# Redesigning an antibody against XisI, round by round

The target is the XisI protein from an Anaerolineae bacterium.

Target sequence: MNDTPQLIHIVQYEVDDYAKGTTFGGITYPISDAERQTYSVIIVPDVPRKYKAGVVVVARVLNDKVIIDEDITDRPLWEELVRAGIPREQIILAYAGEKAPEPPES

Starting antibody Fv, numbered sequentially along each chain: VH: QVQLQQSGPGLVKPSGTLSLTCAVSGAPIDFSDSWSWVRQSPGRGLEWIGGIRLFGGARYSPSLKSRVTMSVDQPKNQFSLHLTSVTAADTAVYYCARVQYYSGYWGQGTLVTVSS VL: DIQLTQSPSSLSVSVGDRVTITCRASQAIYSLLAWYQQKPGKAPKLLLYAADNLQSGVPSRFSGSGSGTDFTLTISSLQPEDFATYYCQHFESPRFFGGGTKVEIK

All structures and outcomes here come from computational predictions of the interface, with nothing measured.

## Round 1: VH Tyr101→Arg, VL Leu32→Lys

This pair is predicted to be severely damaging. In the starting design, Tyr101 in CDR-H3 hydrogen-bonds to target Glu70 and packs against target Tyr95, while Leu32 in CDR-L1 rests on target Leu93 and Glu98. Positive charges look plausible beside those glutamates, but the variant has no reliable binding pose. Lost hydrophobic packing may be the cost.

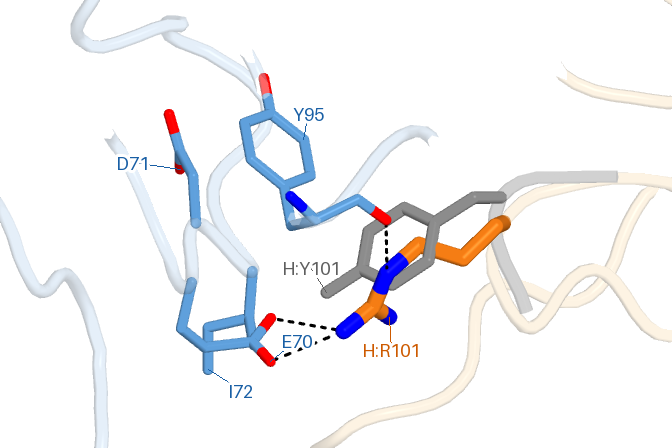
VH Tyr101→Arg near target Glu70 and Tyr95, with the old side chain gray, the new one orange and target residues blue. Only one of the repeated predictions is pictured each time, with dashes for its possible hydrogen bonds; the discussion ignores those that don't recur across predictions.

## Round 2: VH Arg53→Met, Arg59→Tyr, Tyr102→Ser

The variant ranks far lower than the start. Arg53 in CDR-H2 normally hydrogen-bonds to the backbone of target Ile72 and forms a salt bridge with target Asp74, whose backbone accepts a bond from Arg59. Tyr102 packs on and bonds to target Ala96. Methionine cannot replace arginine's polar contacts, and serine lacks tyrosine's reach, which may explain why no convincing complex emerges.

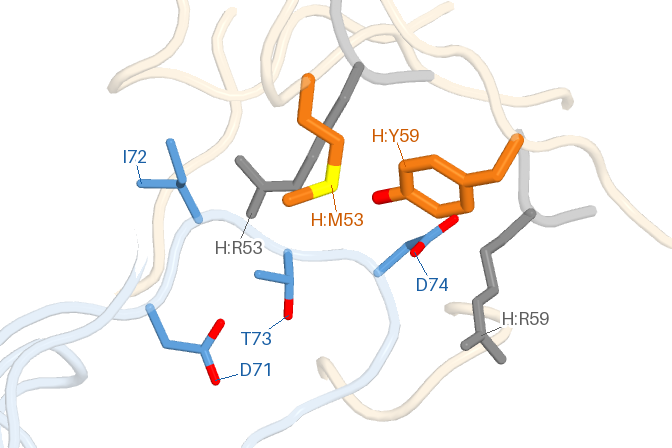
VH Arg53→Met and Arg59→Tyr beside target Asp71, Ile72, Thr73 and Asp74.

## Round 3: VH Arg53→Pro, VL Tyr30→His, Leu32→Phe

These substitutions are predicted to destabilize the complex badly, leaving its arrangement uncertain. Proline cannot donate Arg53's hydrogen bond and constrains the loop. In CDR-L1, histidine offers target Arg88 a smaller ring than Tyr30 does, and phenylalanine needs more room than Leu32. Any of these could contribute.

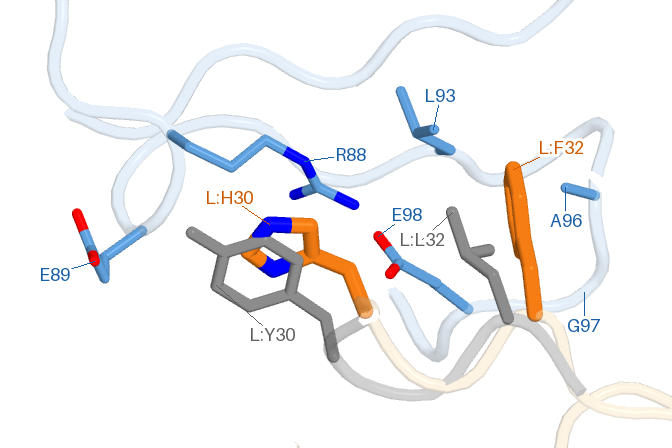
VL Leu32→Phe and Tyr30→His, laid onto the earlier pose near target Arg88, Leu93 and Glu98.

## Round 4: VH Arg59→Tyr, Tyr101→Trp, VL Ser31→Arg

The prediction for this trio is strongly harmful, with no dependable pose. Tryptophan keeps an aromatic ring at position 101 but lacks the hydroxyl suited to target Glu70. Ser31, which bonds to target Glu98, becomes much longer, and the arginine that reaches target Asp74 is gone.

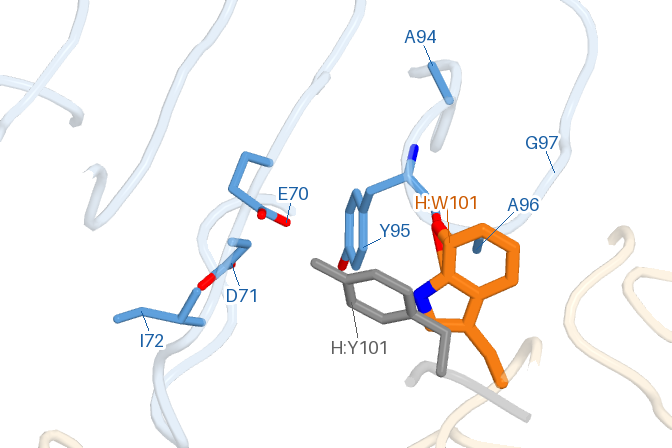
VH Tyr101→Trp among target Glu70, Asp71, Ile72 and Tyr95.

## Round 5: VH Phe31→Met, Tyr101→Trp, VL Ala50→Leu

This combination ranks far below the start and cannot be placed confidently on the target. Phe31 in CDR-H1 fills a largely nonpolar patch formed by target Ile43, Tyr51, Gly54 and Ile72, which flexible methionine may cover less well. Ala50 in CDR-L2 lies against target Gly97, where leucine may be too bulky. Tyr101 is also lost again.

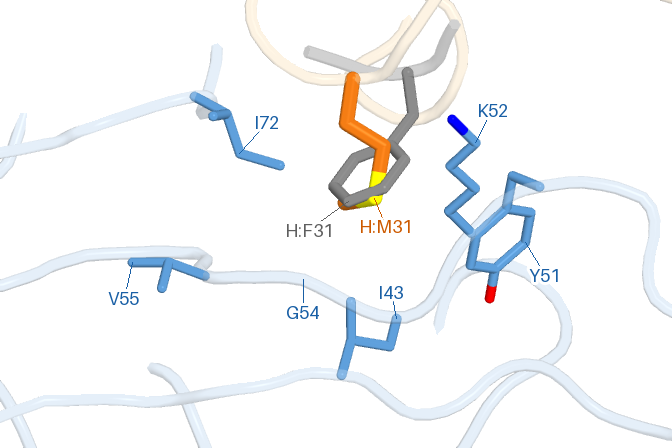
VH Phe31→Met by target Ile43, Tyr51, Gly54 and Ile72.

## Round 6: VH Tyr102→Phe, VL Leu32→Ala

These two are predicted to be harmful. Without its hydroxyl, residue 102 loses the bond to target Ala96 and makes no consistent contact. Ala32 bonds to target Glu98 through its backbone but gives up leucine's packing, and VL Glu92 loses its bond to target Trp78. New bonds from VL Tyr30 to target Glu89 apparently do not compensate.

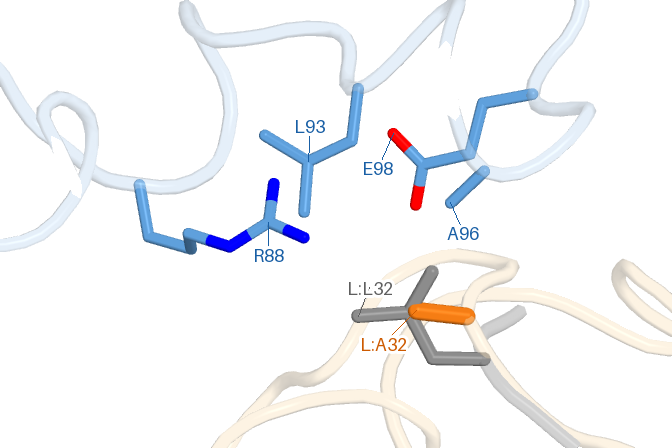
VL Leu32→Ala near target Arg88, Leu93, Ala96 and Glu98.

## Round 7: VH Phe31→Leu, Arg59→Tyr, VL Tyr30→Leu

Together these are predicted to be very damaging. Leucines replace the rings that lie against target Ile43 and Tyr51 on one side and target Arg88 on the other, and Arg59 is removed too. No trustworthy pose results. Hydrophobicity alone may not substitute for a flat aromatic face, though the three effects cannot be separated.

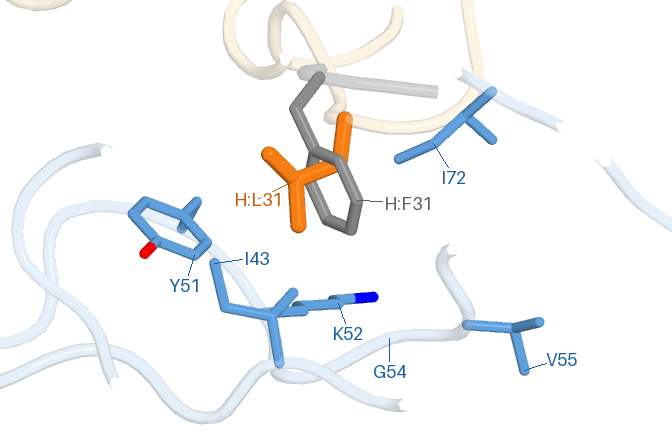
VH Phe31→Leu facing target Ile43, Tyr51, Gly54 and Ile72.

## Round 8: VH Gln100→Tyr, VL Phe91→Tyr

The two tyrosines are predicted to stabilize the complex. Gln100 in CDR-H3 has no lasting contact, whereas Tyr100 reaches target Glu70 with a hydrogen bond. In CDR-L3, Phe91 packs on target Tyr95 and Ala96; Tyr91 keeps the Ala96 packing and bonds to that residue's backbone.

Both hydroxyls find acceptors, which seems to outweigh the loss of the backbone bonds made by VH Arg59 and Tyr102. Both substitutions carry forward into the best design so far.

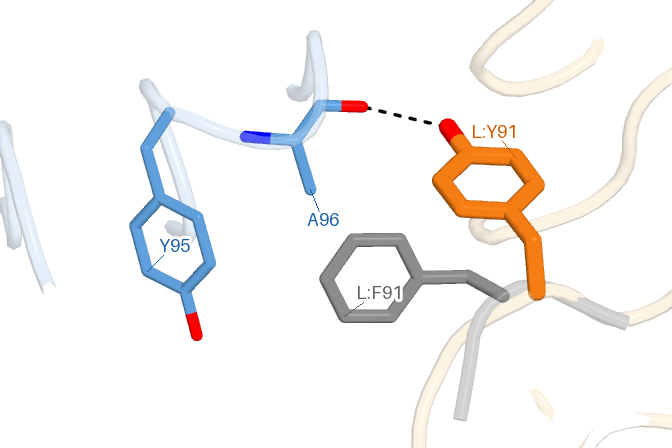
VL Phe91→Tyr beside target Tyr95 and Ala96.

## Round 9: VH Phe55→Leu, VL Ser31→Lys, Asn53→Thr

This variant ranks lower than the round 8 design. Leu55 in CDR-H2 keeps phenylalanine's contact with target Tyr51 and adds target Phe24 and Ile43. However, Lys31 only grazes target Glu98, where serine forms a hydrogen bond, and Thr53 loses asparagine's bond to the backbone of target Gly97. The salt bridge from VL Asp52 to target Lys99 also disappears, so the VL losses are a plausible cause.

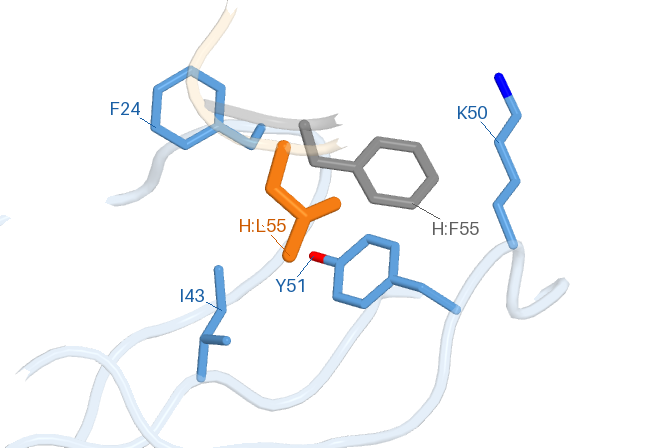
VH Phe55→Leu near target Phe24, Ile43, Lys50 and Tyr51.

## Round 10: VH Tyr101→Arg, VL Tyr30→Phe, Tyr91→Leu

The set is predicted to destabilize the complex. Arg101 forms a salt bridge with target Glu70 but surrenders tyrosine's packing on target Tyr95 and Ala96 and its bond to the backbone of target Asp71. Phe30 still lies against target Arg88, while Leu91 hardly reaches target Ala96 and cannot bond to it as tyrosine does. The new charge pair seems too little to repay those losses.

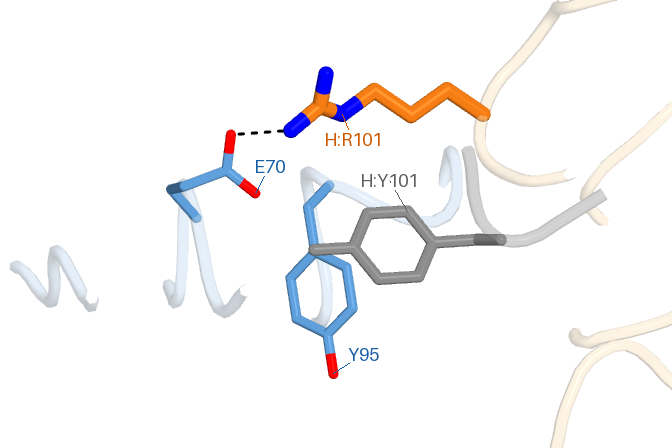
VH Tyr101→Arg near target Glu70 and Tyr95, with the old binder laid onto the new pose.

## Round 11: VL Ser31→Asn, Glu92→Arg

This pair ranks much lower than the best design so far, and the binding mode becomes uncertain. Glu92 in CDR-L3 packs on and hydrogen-bonds to target Trp78. Arginine reverses its charge and cannot accept a bond from the indole NH. Asparagine may also disturb the fit that Ser31 has with target Glu98.

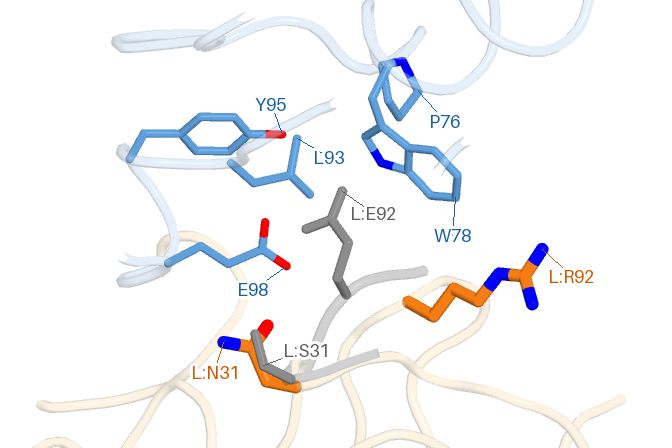
VL Glu92→Arg and Ser31→Asn near target Pro76, Trp78, Tyr95 and Glu98.

## Round 12: VH Leu54→Pro, Gly56→Phe, Arg59→Lys

These CDR-H2 substitutions are predicted to be highly advantageous. Gly56 merely brushes target Asp74, but Phe56 packs against target Thr23, Ile43, Val56 and Ile72. Pro54 meets target Tyr51, where leucine has no stable contact. Lys59, like the arginine it replaces, is only lightly engaged with target Asp74.

The unchanged VH Phe55 also gains a backbone-to-backbone bond with target Phe24 and packs on target Gly25 and Gly26. The gain probably reflects a ring covering nonpolar surface and a proline shaping the loop, though neither is tested alone. All three substitutions are kept.

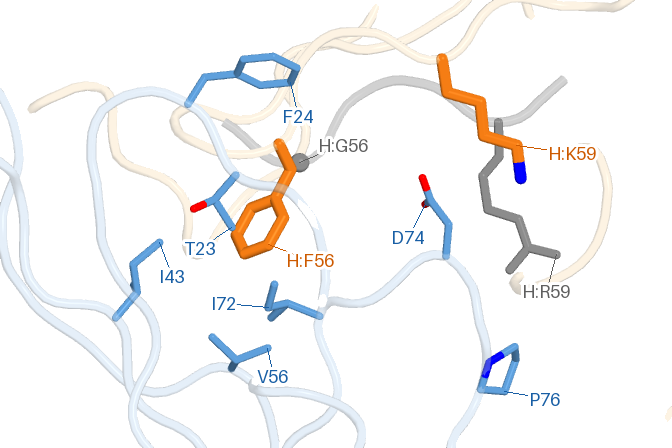
VH Gly56→Phe and Arg59→Lys with target Thr23, Ile43, Val56, Ile72 and Asp74.

## Round 13: VH Arg53→Tyr, VL Asn53→Tyr

Against the round 12 design, this pair is predicted to be very harmful. VH Arg53 bonds to the backbone of target Ile72, and VL Asn53 to that of target Gly97. The tyrosines lose both bonds and instead lean on target Asp74 and Lys99, respectively. VH Phe56 also loses target Ile43. Added aromatic bulk appears a poor exchange for well-placed hydrogen bond donors.

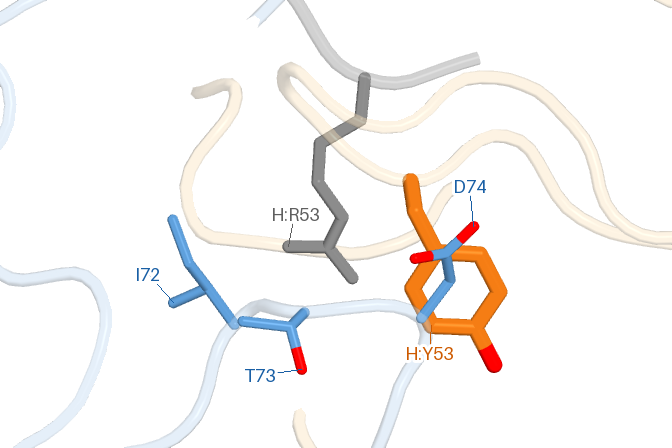
VH Arg53→Tyr beside target Ile72, Thr73 and Asp74.

## Round 14: VL Tyr30→Lys, Asn53→Asp

The variant ranks far lower. Lys30 forms a salt bridge with target Glu98, and Asp53 forms one with target Lys99. But Lys30 also puts a positive charge beside target Arg88, where tyrosine packs without repulsion, and aspartate cannot donate the bond to target Gly97. Those costs may outweigh the salt bridges. Some VH packing is lost as well, for reasons the contacts do not reveal.

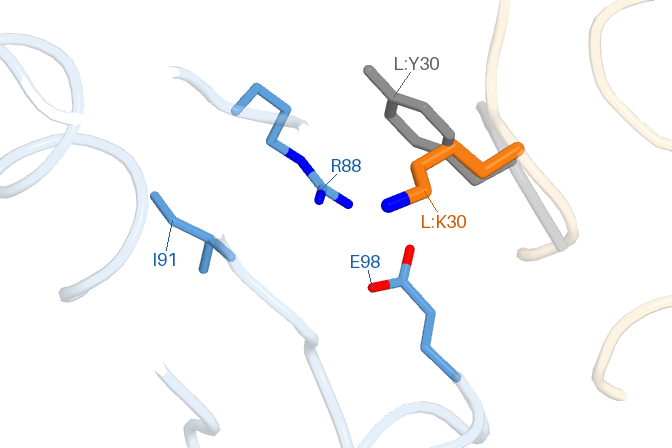
VL Tyr30→Lys near target Arg88, Ile91 and Glu98, with the old binder laid onto the new pose.

## Round 15: VH Pro54→Leu, VL Ser31→His

These substitutions are predicted to be damaging. His31 preserves serine's hydrogen bond to target Glu98. Restoring Leu54, however, removes the contact with target Tyr51, and neighboring VH Phe55 loses its backbone bond to target Phe24. That fits the idea that proline holds CDR-H2 in a useful shape, although histidine may share responsibility.

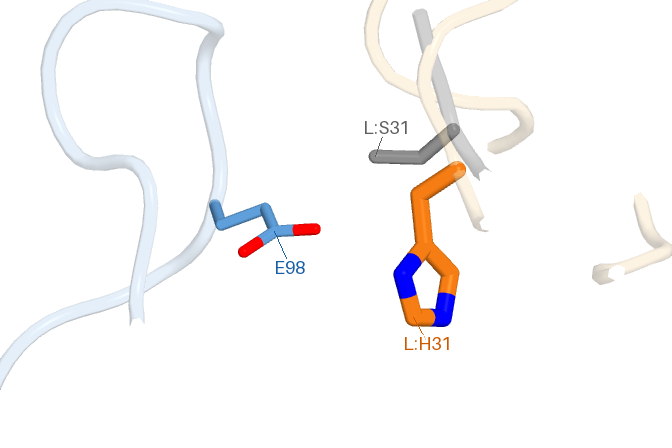
VL Ser31→His next to target Glu98.

## Round 16: VH Arg53→Asp, Pro54→Glu, Tyr100→Phe

This trio is predicted to destabilize the complex severely, and no credible pose remains. It removes Arg53's bond to target Ile72, Pro54's packing on target Tyr51, and the Tyr100 hydroxyl that bonds to target Glu70. It also brings negative charges toward a stretch of the target that already carries Glu70, Asp71 and Asp74, making repulsion plausible.

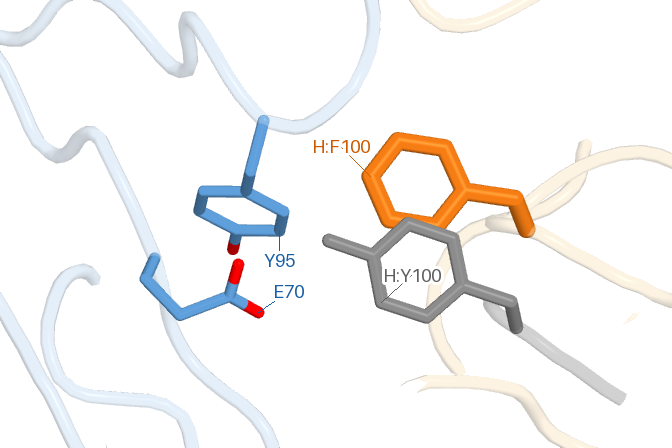
VH Tyr100→Phe near target Glu70 and Tyr95.

## Round 17: VH Ser32→Pro, Ser34→Leu

The pair ranks higher than the best design so far. Neither residue does much directly: Ser32 skims target Ile72, Pro32 skims target Lys52 and Ile72, and position 34 has no persistent contact before or after.

The gains appear nearby. VH Asp30 now packs on target Tyr51 and bonds to the backbone of target Lys52, which VH Phe55 also contacts. The substitutions may help by settling the shape of CDR-H1, and both are kept.

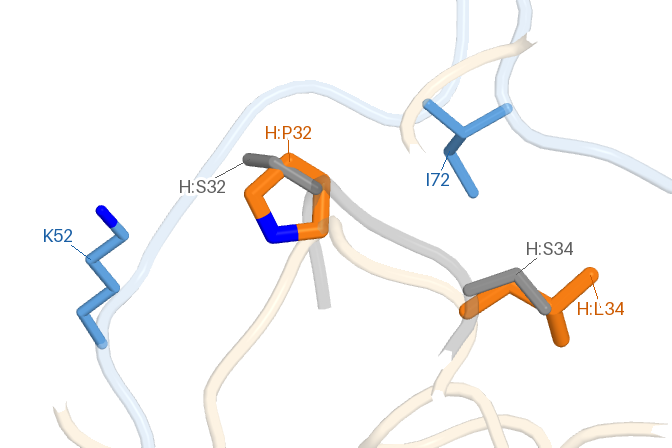
VH Ser32→Pro and Ser34→Leu with target Lys52 and Ile72.

## What XisI wants from a binder

The round 17 design is the overall best, with a confidently predicted interface and a rank far above the start. It carries VH Pro32, Leu34, Pro54, Phe56, Lys59 and Tyr100, plus VL Tyr91.

Final sequence: VH: QVQLQQSGPGLVKPSGTLSLTCAVSGAPIDFPDLWSWVRQSPGRGLEWIGGIRPFFGAKYSPSLKSRVTMSVDQPKNQFSLHLTSVTAADTAVYYCARVYYYSGYWGQGTLVTVSS VL: DIQLTQSPSSLSVSVGDRVTITCRASQAIYSLLAWYQQKPGKAPKLLLYAADNLQSGVPSRFSGSGSGTDFTLTISSLQPEDFATYYCQHYESPRFFGGGTKVEIK

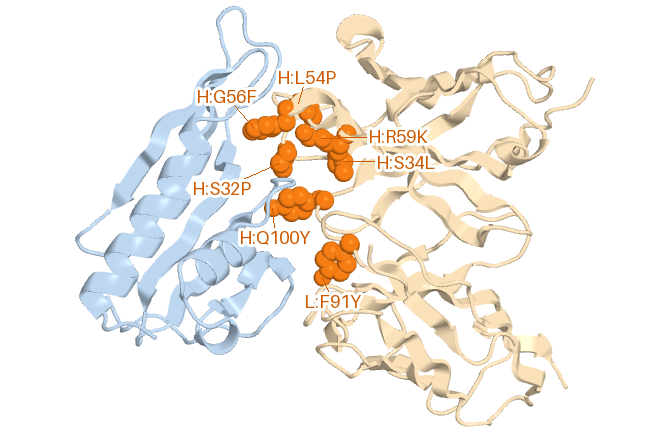
The final complex, with the target pale blue, the binder pale orange and side chains that differ from the start as orange spheres.

Every round combines substitutions, so preferences at single positions are inferences. The predictions favor aromatic rings at VH 31, 55 and 56, covering the nonpolar surface around target Ile43, Tyr51, Val56 and Ile72. Prolines at VH 32 and 54 appear to support those loops.

Along the acidic stretch, they favor VH Arg53 bonding to the backbone of target Ile72, and tyrosines at VH 100 and 101 bonding to target Glu70, with Tyr101 also packing on target Tyr95.

In VL, they favor Tyr91 bonding to target Ala96, Glu92 accepting bonds from target Trp78 and Tyr95, Tyr30 against target Arg88, and Leu32 against target Leu93. Keeping Ser31, Ala50 and Asn53 near target Gly97 and Glu98 also looks prudent.

The predictions argue against replacing VH Arg53, adding acidic residues to CDR-H2, placing positive charge beside target Arg88, and trading established packing or backbone hydrogen bonds for a new salt bridge.